Engineer: The target is V-type ATP synthase subunit F from a Candidatus Lokiarchaeota archaeon: MSEQKKIHIIGYDELVILMGLLGIEGTVVDDSNKFMDIFEKLTQNSAISVILIAMDLPDNIIDYLIDFKINTSKPFIYLIPDIFQKGIDERSVFLKKIYKQKGKLLP

The starting binder is a nanobody: QLQLVESGGGLVQAGGSLRLSCTASGSTENSGWFRQGPGKEREFVAVIITSDGDTYYVDSVKGRFTISRDNAKNTLYLQMNSLKSEDTAVYYCAAVVIRDGYNTRYWGKGTRVTVSS

The two are predicted to dock like this:
């Protein structure tokens, strides 16, 4: 019935804004205390098949996400920790790779 | 309801230059340029990151196009030098606004660039 192919990104504003230019919907979360409520709402949205997570999270939330990945087939969860642990120069390399791979964007 | 209005398109000979402008009706976060050639899908051209001024370009325009922004005028620019026939396209401005935590992308109506040999 529904076509479930959407990607949603959740995390810090710079990457969420950039992904928005590429046509990837996202939610800015500036505080890890707000993450779980938003994540749970996203997992209940059947149109979302992939969640990208681009923020630092405390260990208890990471443990929850690992358990979620093991016990749940959808949505697919990707954490993007390398951007935040490698500093600004590594974020620039990551962004350049995305733009090179996404040189065409559809509305 | 953000409005984006492009201008500066036209007919130019190969090797020539054009400067595109995009004026926004309000503040935007990140903004960029896209283009759609005849019979092709819309493709990314360039983006400028508001927070640090970093710019990124598709490989085919690197060294020839320069994106810039005048925040006081809410205006995004694309300086296009050494134009080639393959640059012929409708050029679209795009910008993202964060509202209630969600990113929202807005498009302009486009401005046509034709590069003749």
């Amino acid at each position: 019935m529904s076509e479930q192919k959407k990607i949603h990104i959740i995390g810090y504003d710079e990457l969420v804004i950039l992904m928005g230019l590429l046509g990837i919907e996202g939610t800015v979360v500036d505080d890890s205390n707000k993450f779980m409520d938003i994540f749970e709402k996203l997992t209940q949205n059947s149109a979302i098949s992939v969640i990208l997570i681009a923020m630092d999270l405390p260990d208890n939330i990471i443990d929850y996400l690992i358990d979620f990945k093991i016990n749940t087939s959808k949505p697919f969860i990707y954490l993007i920790p390398d951007i935040f642990q490698k500093g600004i120069d590594e974020r620039s390399v990551f962004l350049k790779k995305i733009y090179k791979q996404k040189g065409k964007l559809l509305p | 309801q953000l409005q984006l209005v492009e201008s500066g398109g036209g007919l130019v000979q190969a090797g020539g230059s054009l400067r595109l402008s995009c004026t926004a009706s309000g503040s935007t976060e990140n903004s960029g340029w896209f283009r759609q050639g005849p019979g092709k899908e819309r493709e990314f051209v360039a983006v400028i990151i508001t927070s640090d001024g970093d710019t990124y370009y598709v490989d085919s325009v690197k060294g020839r196009f320069t994106i810039s922004r005048d925040n006081a005028k809410n205006t995004l620019y694309l300086q296009m030098n050494s134009l080639k026939s393959e640059d012929t396209a409708v050029y679209y401005c795009a910008a993202v606004v964060i509202r209630d935590g969600y990113n929202t992308r807005y498009w302009g109506k486009g401005t046509r660039v034709t590069v003749s040999s």

Where do they meet?

Analyst: The site is a largely hydrophobic target helix bearing I17, G20 and L21, plus the loop and strand running from G23 to V28. The binder's CDR3, including V96, N103 and R105, lies across both, while CDR1 touches the helix and framework residues reach target Y99. Numbering is sequential along each chain and follows no antibody scheme. All structures and outcomes here come from a structural model, so they are plausible predictions that no measurement has confirmed.

Engineer: With the starting design as the baseline, what does Y56F+N103D do?

Analyst: It is predicted to be very harmful. In the baseline, binder N103 hydrogen-bonds to the backbone of target V16, I24 and G26, and binder Y56 rests against target L95 and Y99. The variant cannot be placed reliably. Aspartate lacks asparagine's donor group and would bring a negative charge near backbone carbonyls, a plausible cause, though the lost tyrosine hydroxyl may also matter.

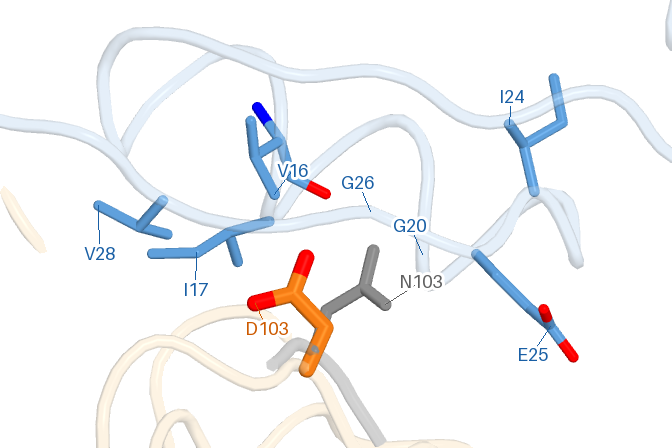
N103D, with the variant laid onto the baseline pose, showing the old side chain in gray, the new one in orange and target residues including V16, I24 and G26 in blue. Each close-up shows one of several predicted models, with close polar atoms joined by dashes; the text goes by what most predictions agree on, which may be fewer bonds.

Engineer: What about R105W?

Analyst: Predicted binding is greatly reduced. Binder R105 lies against target G20 and L21 and hydrogen-bonds to the L21 backbone. With tryptophan, no dependable pose emerges. Arginine's long, flexible side chain probably reaches a carbonyl near the end of the helix in a way that a rigid ring cannot.

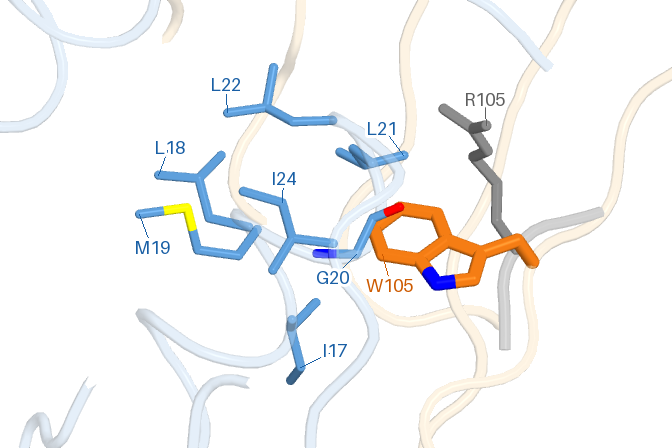
R105W, with the variant laid onto the baseline pose, beside target G20, L21 and L22.

Engineer: And R105I?

Analyst: This is also predicted to weaken binding sharply, and the binder's placement becomes uncertain. Isoleucine could offer hydrophobic surface to target L21, but its short, branched side chain has no donor for the backbone hydrogen bond. Hydrophobicity alone seems insufficient here.

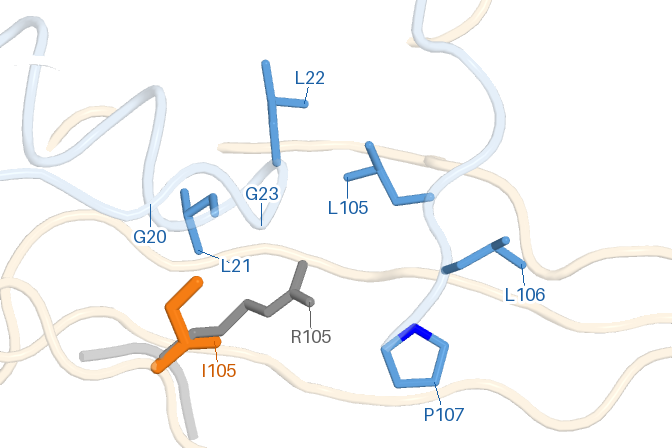
R105I, with the variant laid onto the baseline pose, near target G20, L21 and G23.

Engineer: How does S31R+R105F fare?

Analyst: The predicted effect is strongly negative. Binder S31, in CDR1, only grazes target L21 in the baseline, and the variant has no trustworthy pose. Phenylalanine cannot supply the hydrogen bond of binder R105, which fits the previous results, but the added bulk and charge at 31 could contribute.

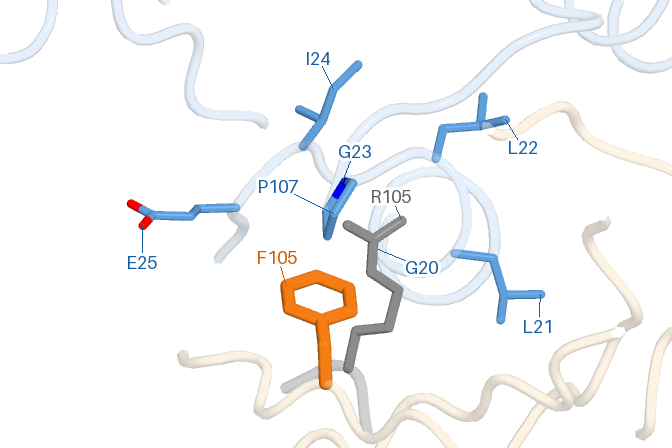
R105F, with the variant laid onto the baseline pose, near target G20, L21 and I24.

Engineer: What happens with G32R+N103T?

Analyst: Predicted affinity is much lower. Binder G32 sits at the fringe of target L21, where an arginine may not fit, and threonine at 103 is probably too short to reproduce asparagine's bonds to the target backbone. The variant has no reliable placement, and either edit could be responsible.

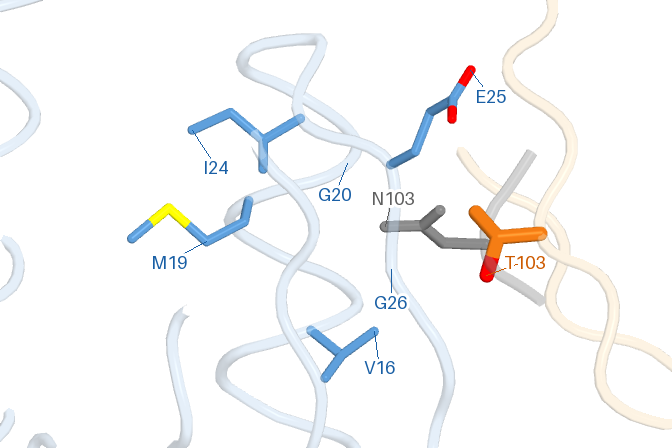
N103T, with the variant laid onto the baseline pose, among target V16, I24, E25 and G26.

Engineer: And E29N+R105Q?

Analyst: The pair is predicted to be harmful. In the baseline, binder E29 in CDR1 touches target I17, while binder R105 holds the target L21 backbone. The variant's pose is too uncertain to say what either new amide does.

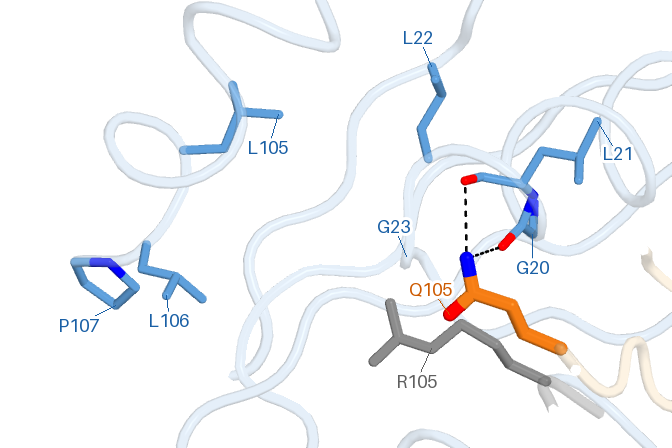
R105Q with target G20, L21, L22 and G23.

Engineer: What does R105Q do alone?

Analyst: Predicted binding is reduced, again without a settled pose, so this edit could account for the pair's loss. The drop is smaller than with tryptophan or isoleucine. Glutamine remains flexible and able to donate hydrogen bonds, which may make it a partial substitute, but it lacks arginine's reach and charge.

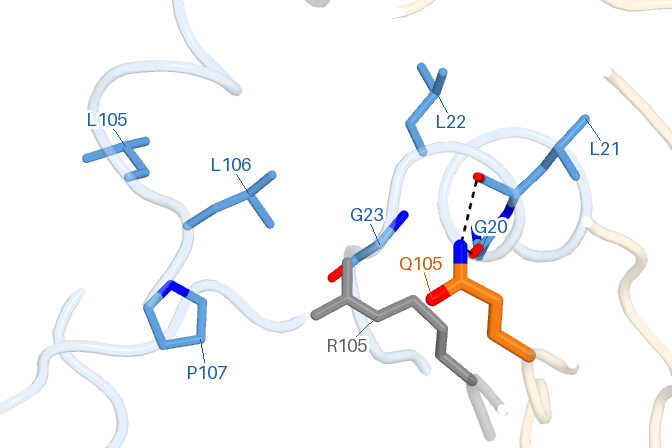
R105Q as a single edit, near target G20, L21 and L22.

Engineer: What about V96Y+R105Q?

Analyst: That is predicted to be very harmful, more so than R105Q alone, which points to an added cost from V96Y. Binder V96 nestles against target I17, G20 and L21. Because glycine has no side chain, the helix can approach closely there, probably leaving no room for a ring. The variant's own contacts cannot be assigned with confidence.

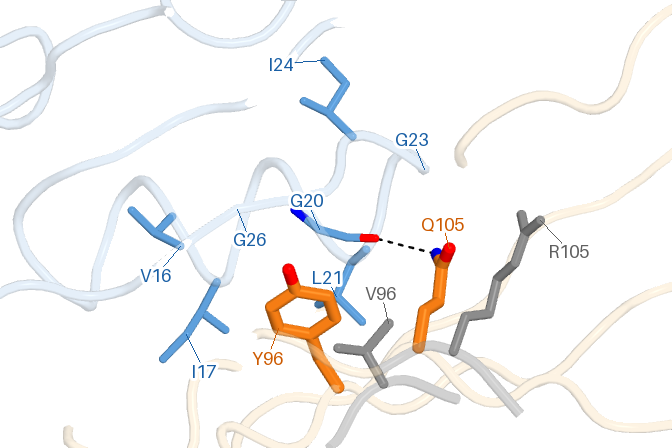
V96Y+R105Q with target I17, G20, L21 and G23.

Engineer: And V96M by itself?

Analyst: Predicted affinity is far lower, and no convincing pose remains. Methionine is hydrophobic like valine but longer, so the patch around target G20 appears to need a compact shape. The baseline is still the starting design.

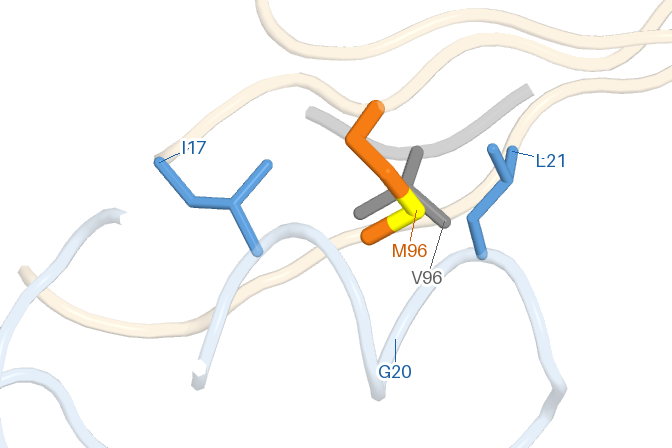
V96M with target I17, G20 and L21.

Engineer: How does E29N+D54R fare?

Analyst: Predicted binding is improved, and this becomes the baseline. Binder N29 touches target I17 as the glutamate does. In CDR2, D54 has no consistent partner, whereas R54 forms a salt bridge with target E14 and leans on target F84, although it also comes near the positive target R91. The salt bridge is an appealing explanation, but neither edit appears alone, and both remove negative charge facing an acidic part of the target.

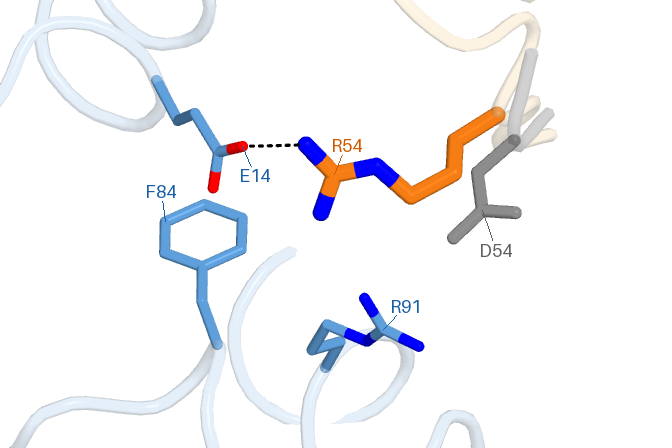
D54R, with the old binder laid onto the new pose, beside target E14, F84 and R91.

Engineer: From there, what does N30S+V47A do?

Analyst: It is predicted to be helpful, and both edits join the baseline. Before the change, binder N30 touches target I17 and hydrogen-bonds to its backbone. Serine keeps these interactions and also meets target L21. Binder V47, just before CDR2, sits against target L18 and L21 in the outgoing baseline, while alanine only brushes them. Smaller side chains may let the helix settle more comfortably, though the credit cannot be divided.

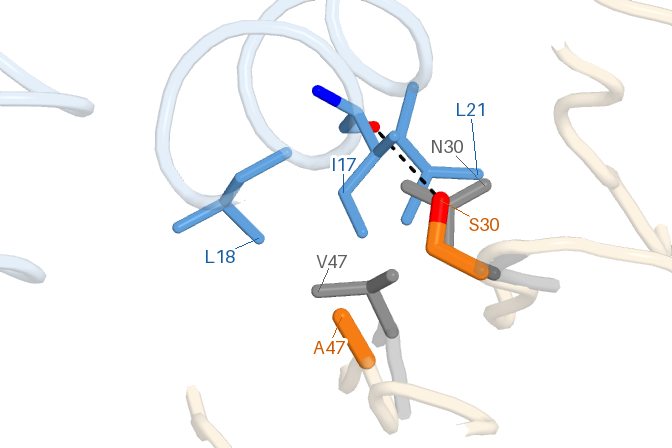
N30S+V47A with target I17, L18 and L21.

Engineer: What about S30N+T55I?

Analyst: The predicted effect is negative, so the baseline stays. Binder N30 makes the same contacts with target I17 and L21 as serine, including the hydrogen bond. Binder T55, in CDR2, skims target I88, and isoleucine has no lasting contact. These small differences do not explain the loss. A preference for less bulk at 30 would fit, but T55I could equally be the cause.

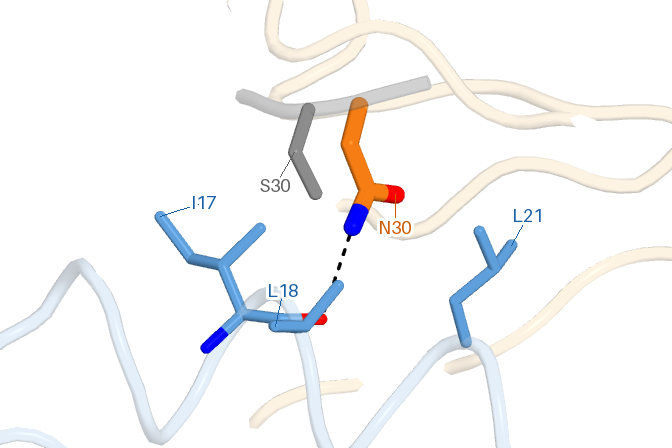
S30N with target I17, L18 and L21.

Engineer: And A47L+R105Y?

Analyst: This is predicted to weaken binding greatly, and the binder adopts a different pose. Binder L47 meets target I17 instead of lying near L18 and L21. Binder Y105 rests on target G20 and L21 without arginine's hydrogen bond to the backbone. That loss and the extra bulk at 47 may both contribute.

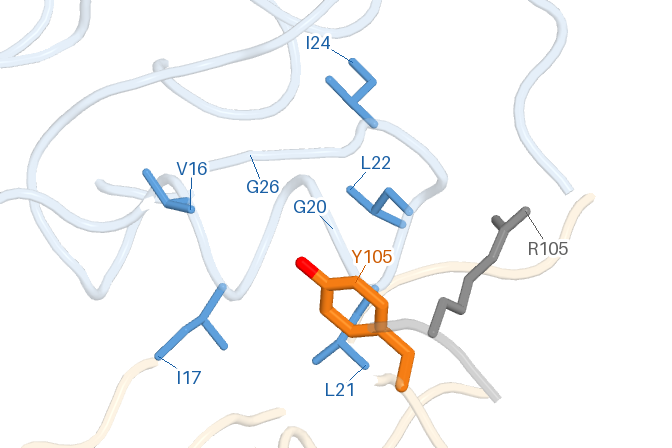
R105Y with target I17, G20, L21 and L22.

Engineer: What does S30G do?

Analyst: Predicted affinity is higher, and G30 is carried forward. Glycine gives up serine's hydrogen bond to the target I17 backbone and keeps only faint contact with I17 and L21. Elsewhere, binder Y56 gains a hydrogen bond to target E14. Removing the side chain may let the binder shift or CDR1 relax, so a local bond can be worth less than the overall fit.

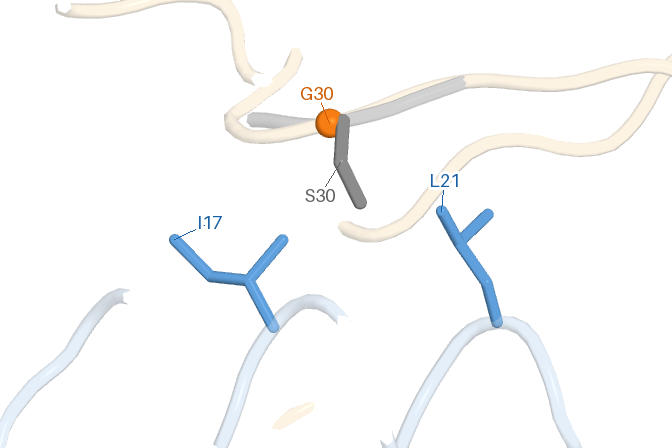
S30G with target I17 and L21.

Engineer: How about G101M?

Analyst: Predicted binding is essentially unchanged, and the baseline keeps glycine. This CDR3 position pairs with target V28 through a hydrogen bond between backbones, which methionine preserves. The new side chain reaches target I38, binder F34 gains contact with target L21, and binder K62 forms a salt bridge with target D89, yet these additions bring no clear benefit.

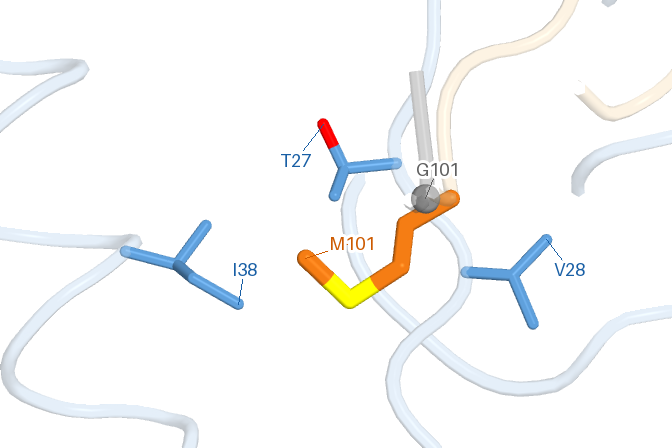
G101M with target T27, V28 and I38.

Engineer: And T28V in the binder?

Analyst: It is predicted to be harmless, with no gain, and is not kept. Neither threonine nor valine at this CDR1 position engages the target consistently, which probably explains the indifference.

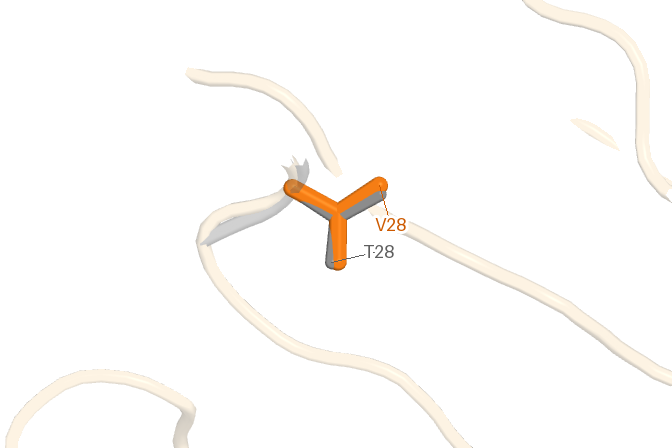
Binder T28V, with the old binder laid onto the new pose and no target residue close enough to draw.

Engineer: What happens with I49F+N103L?

Analyst: The predicted effect is strongly negative. In CDR2, phenylalanine at 49 extends isoleucine's contact with target I17 to E14 and L18. Leucine at 103 touches target V16 and G20, but the hydrogen bonds to V16, I24 and G26 vanish, including the pairing between backbones. Losing that network is the likelier cause, although crowding by binder F49 cannot be excluded.

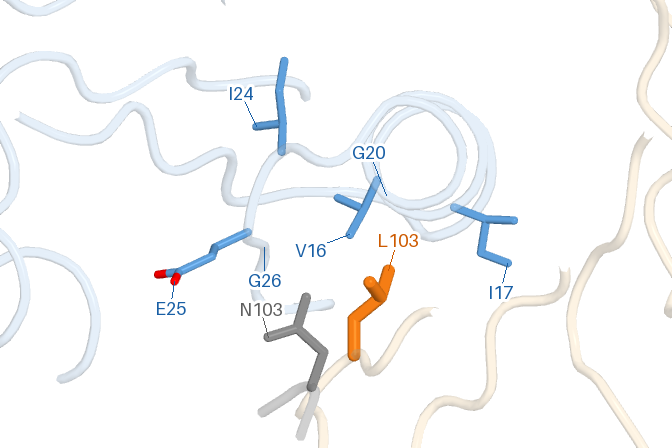
N103L with target V16, G20, I24 and G26.

Engineer: And S31F+Y102D?

Analyst: Predicted binding is about the same, so neither edit is adopted. Binder F31 only grazes target L21, as serine does. In CDR3, Y102 lightly touches target G26 and T27, whereas aspartate hydrogen-bonds to T27. Binder F34 again meets target L21, and binder K62 pairs with target D89. Both edited positions seem peripheral, though opposing effects could be cancelling.

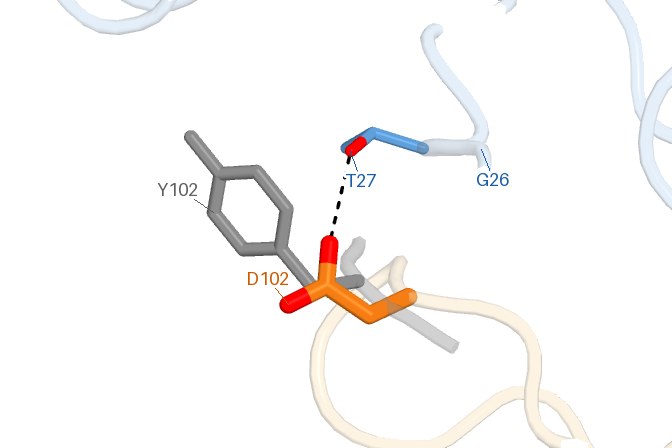
Y102D with target G26 and T27.

Engineer: Which design is best overall?

Analyst: The one carrying E29N+N30G+V47A+D54R relative to the start. Its predicted binding is greatly improved, and its interface is modelled with confidence. Its sequence is: QLQLVESGGGLVQAGGSLRLSCTASGSTNGSGWFRQGPGKEREFVAAIITSDGRTYYVDSVKGRFTISRDNAKNTLYLQMNSLKSEDTAVYYCAAVVIRDGYNTRYWGKGTRVTVSS

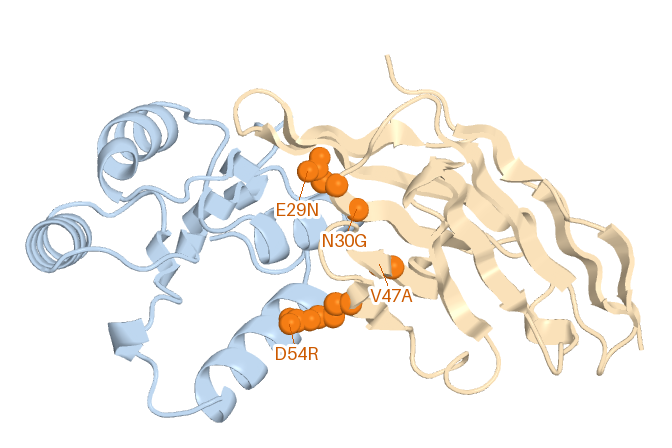
The whole final complex, with the target in pale blue, the binder in pale orange and the side chains that differ from the start as orange spheres.

Engineer: So what does this target want from a binder?

Analyst: The predictions favor a CDR3 that bonds to the target's exposed backbone and fits closely against its helix. That means arginine at binder 105 for the target L21 backbone, compact valine at 96 over target G20, and asparagine at 103 for the backbone of target V16, I24 and G26, though the evidence for 103 comes only from paired edits. Binder 101 contributes through its backbone and accepts glycine or methionine.

Around that core, binder I49 and I98 cover target I17, and binder F34 and F44 cover target L22. Target E14 takes a salt bridge from binder R54 and a hydrogen bond from binder Y56. The predictions also favor glycine at 30 and, as parts of pairs, alanine at 47 and asparagine at 29.

They disfavor longer or bulkier side chains at 96, aromatic, branched or shorter replacements at 105, and variants that give up asparagine at 103. Extra contacts at the rim bring no clear predicted gain, so preserving the bonds to the target backbone and leaving room for its helix come first.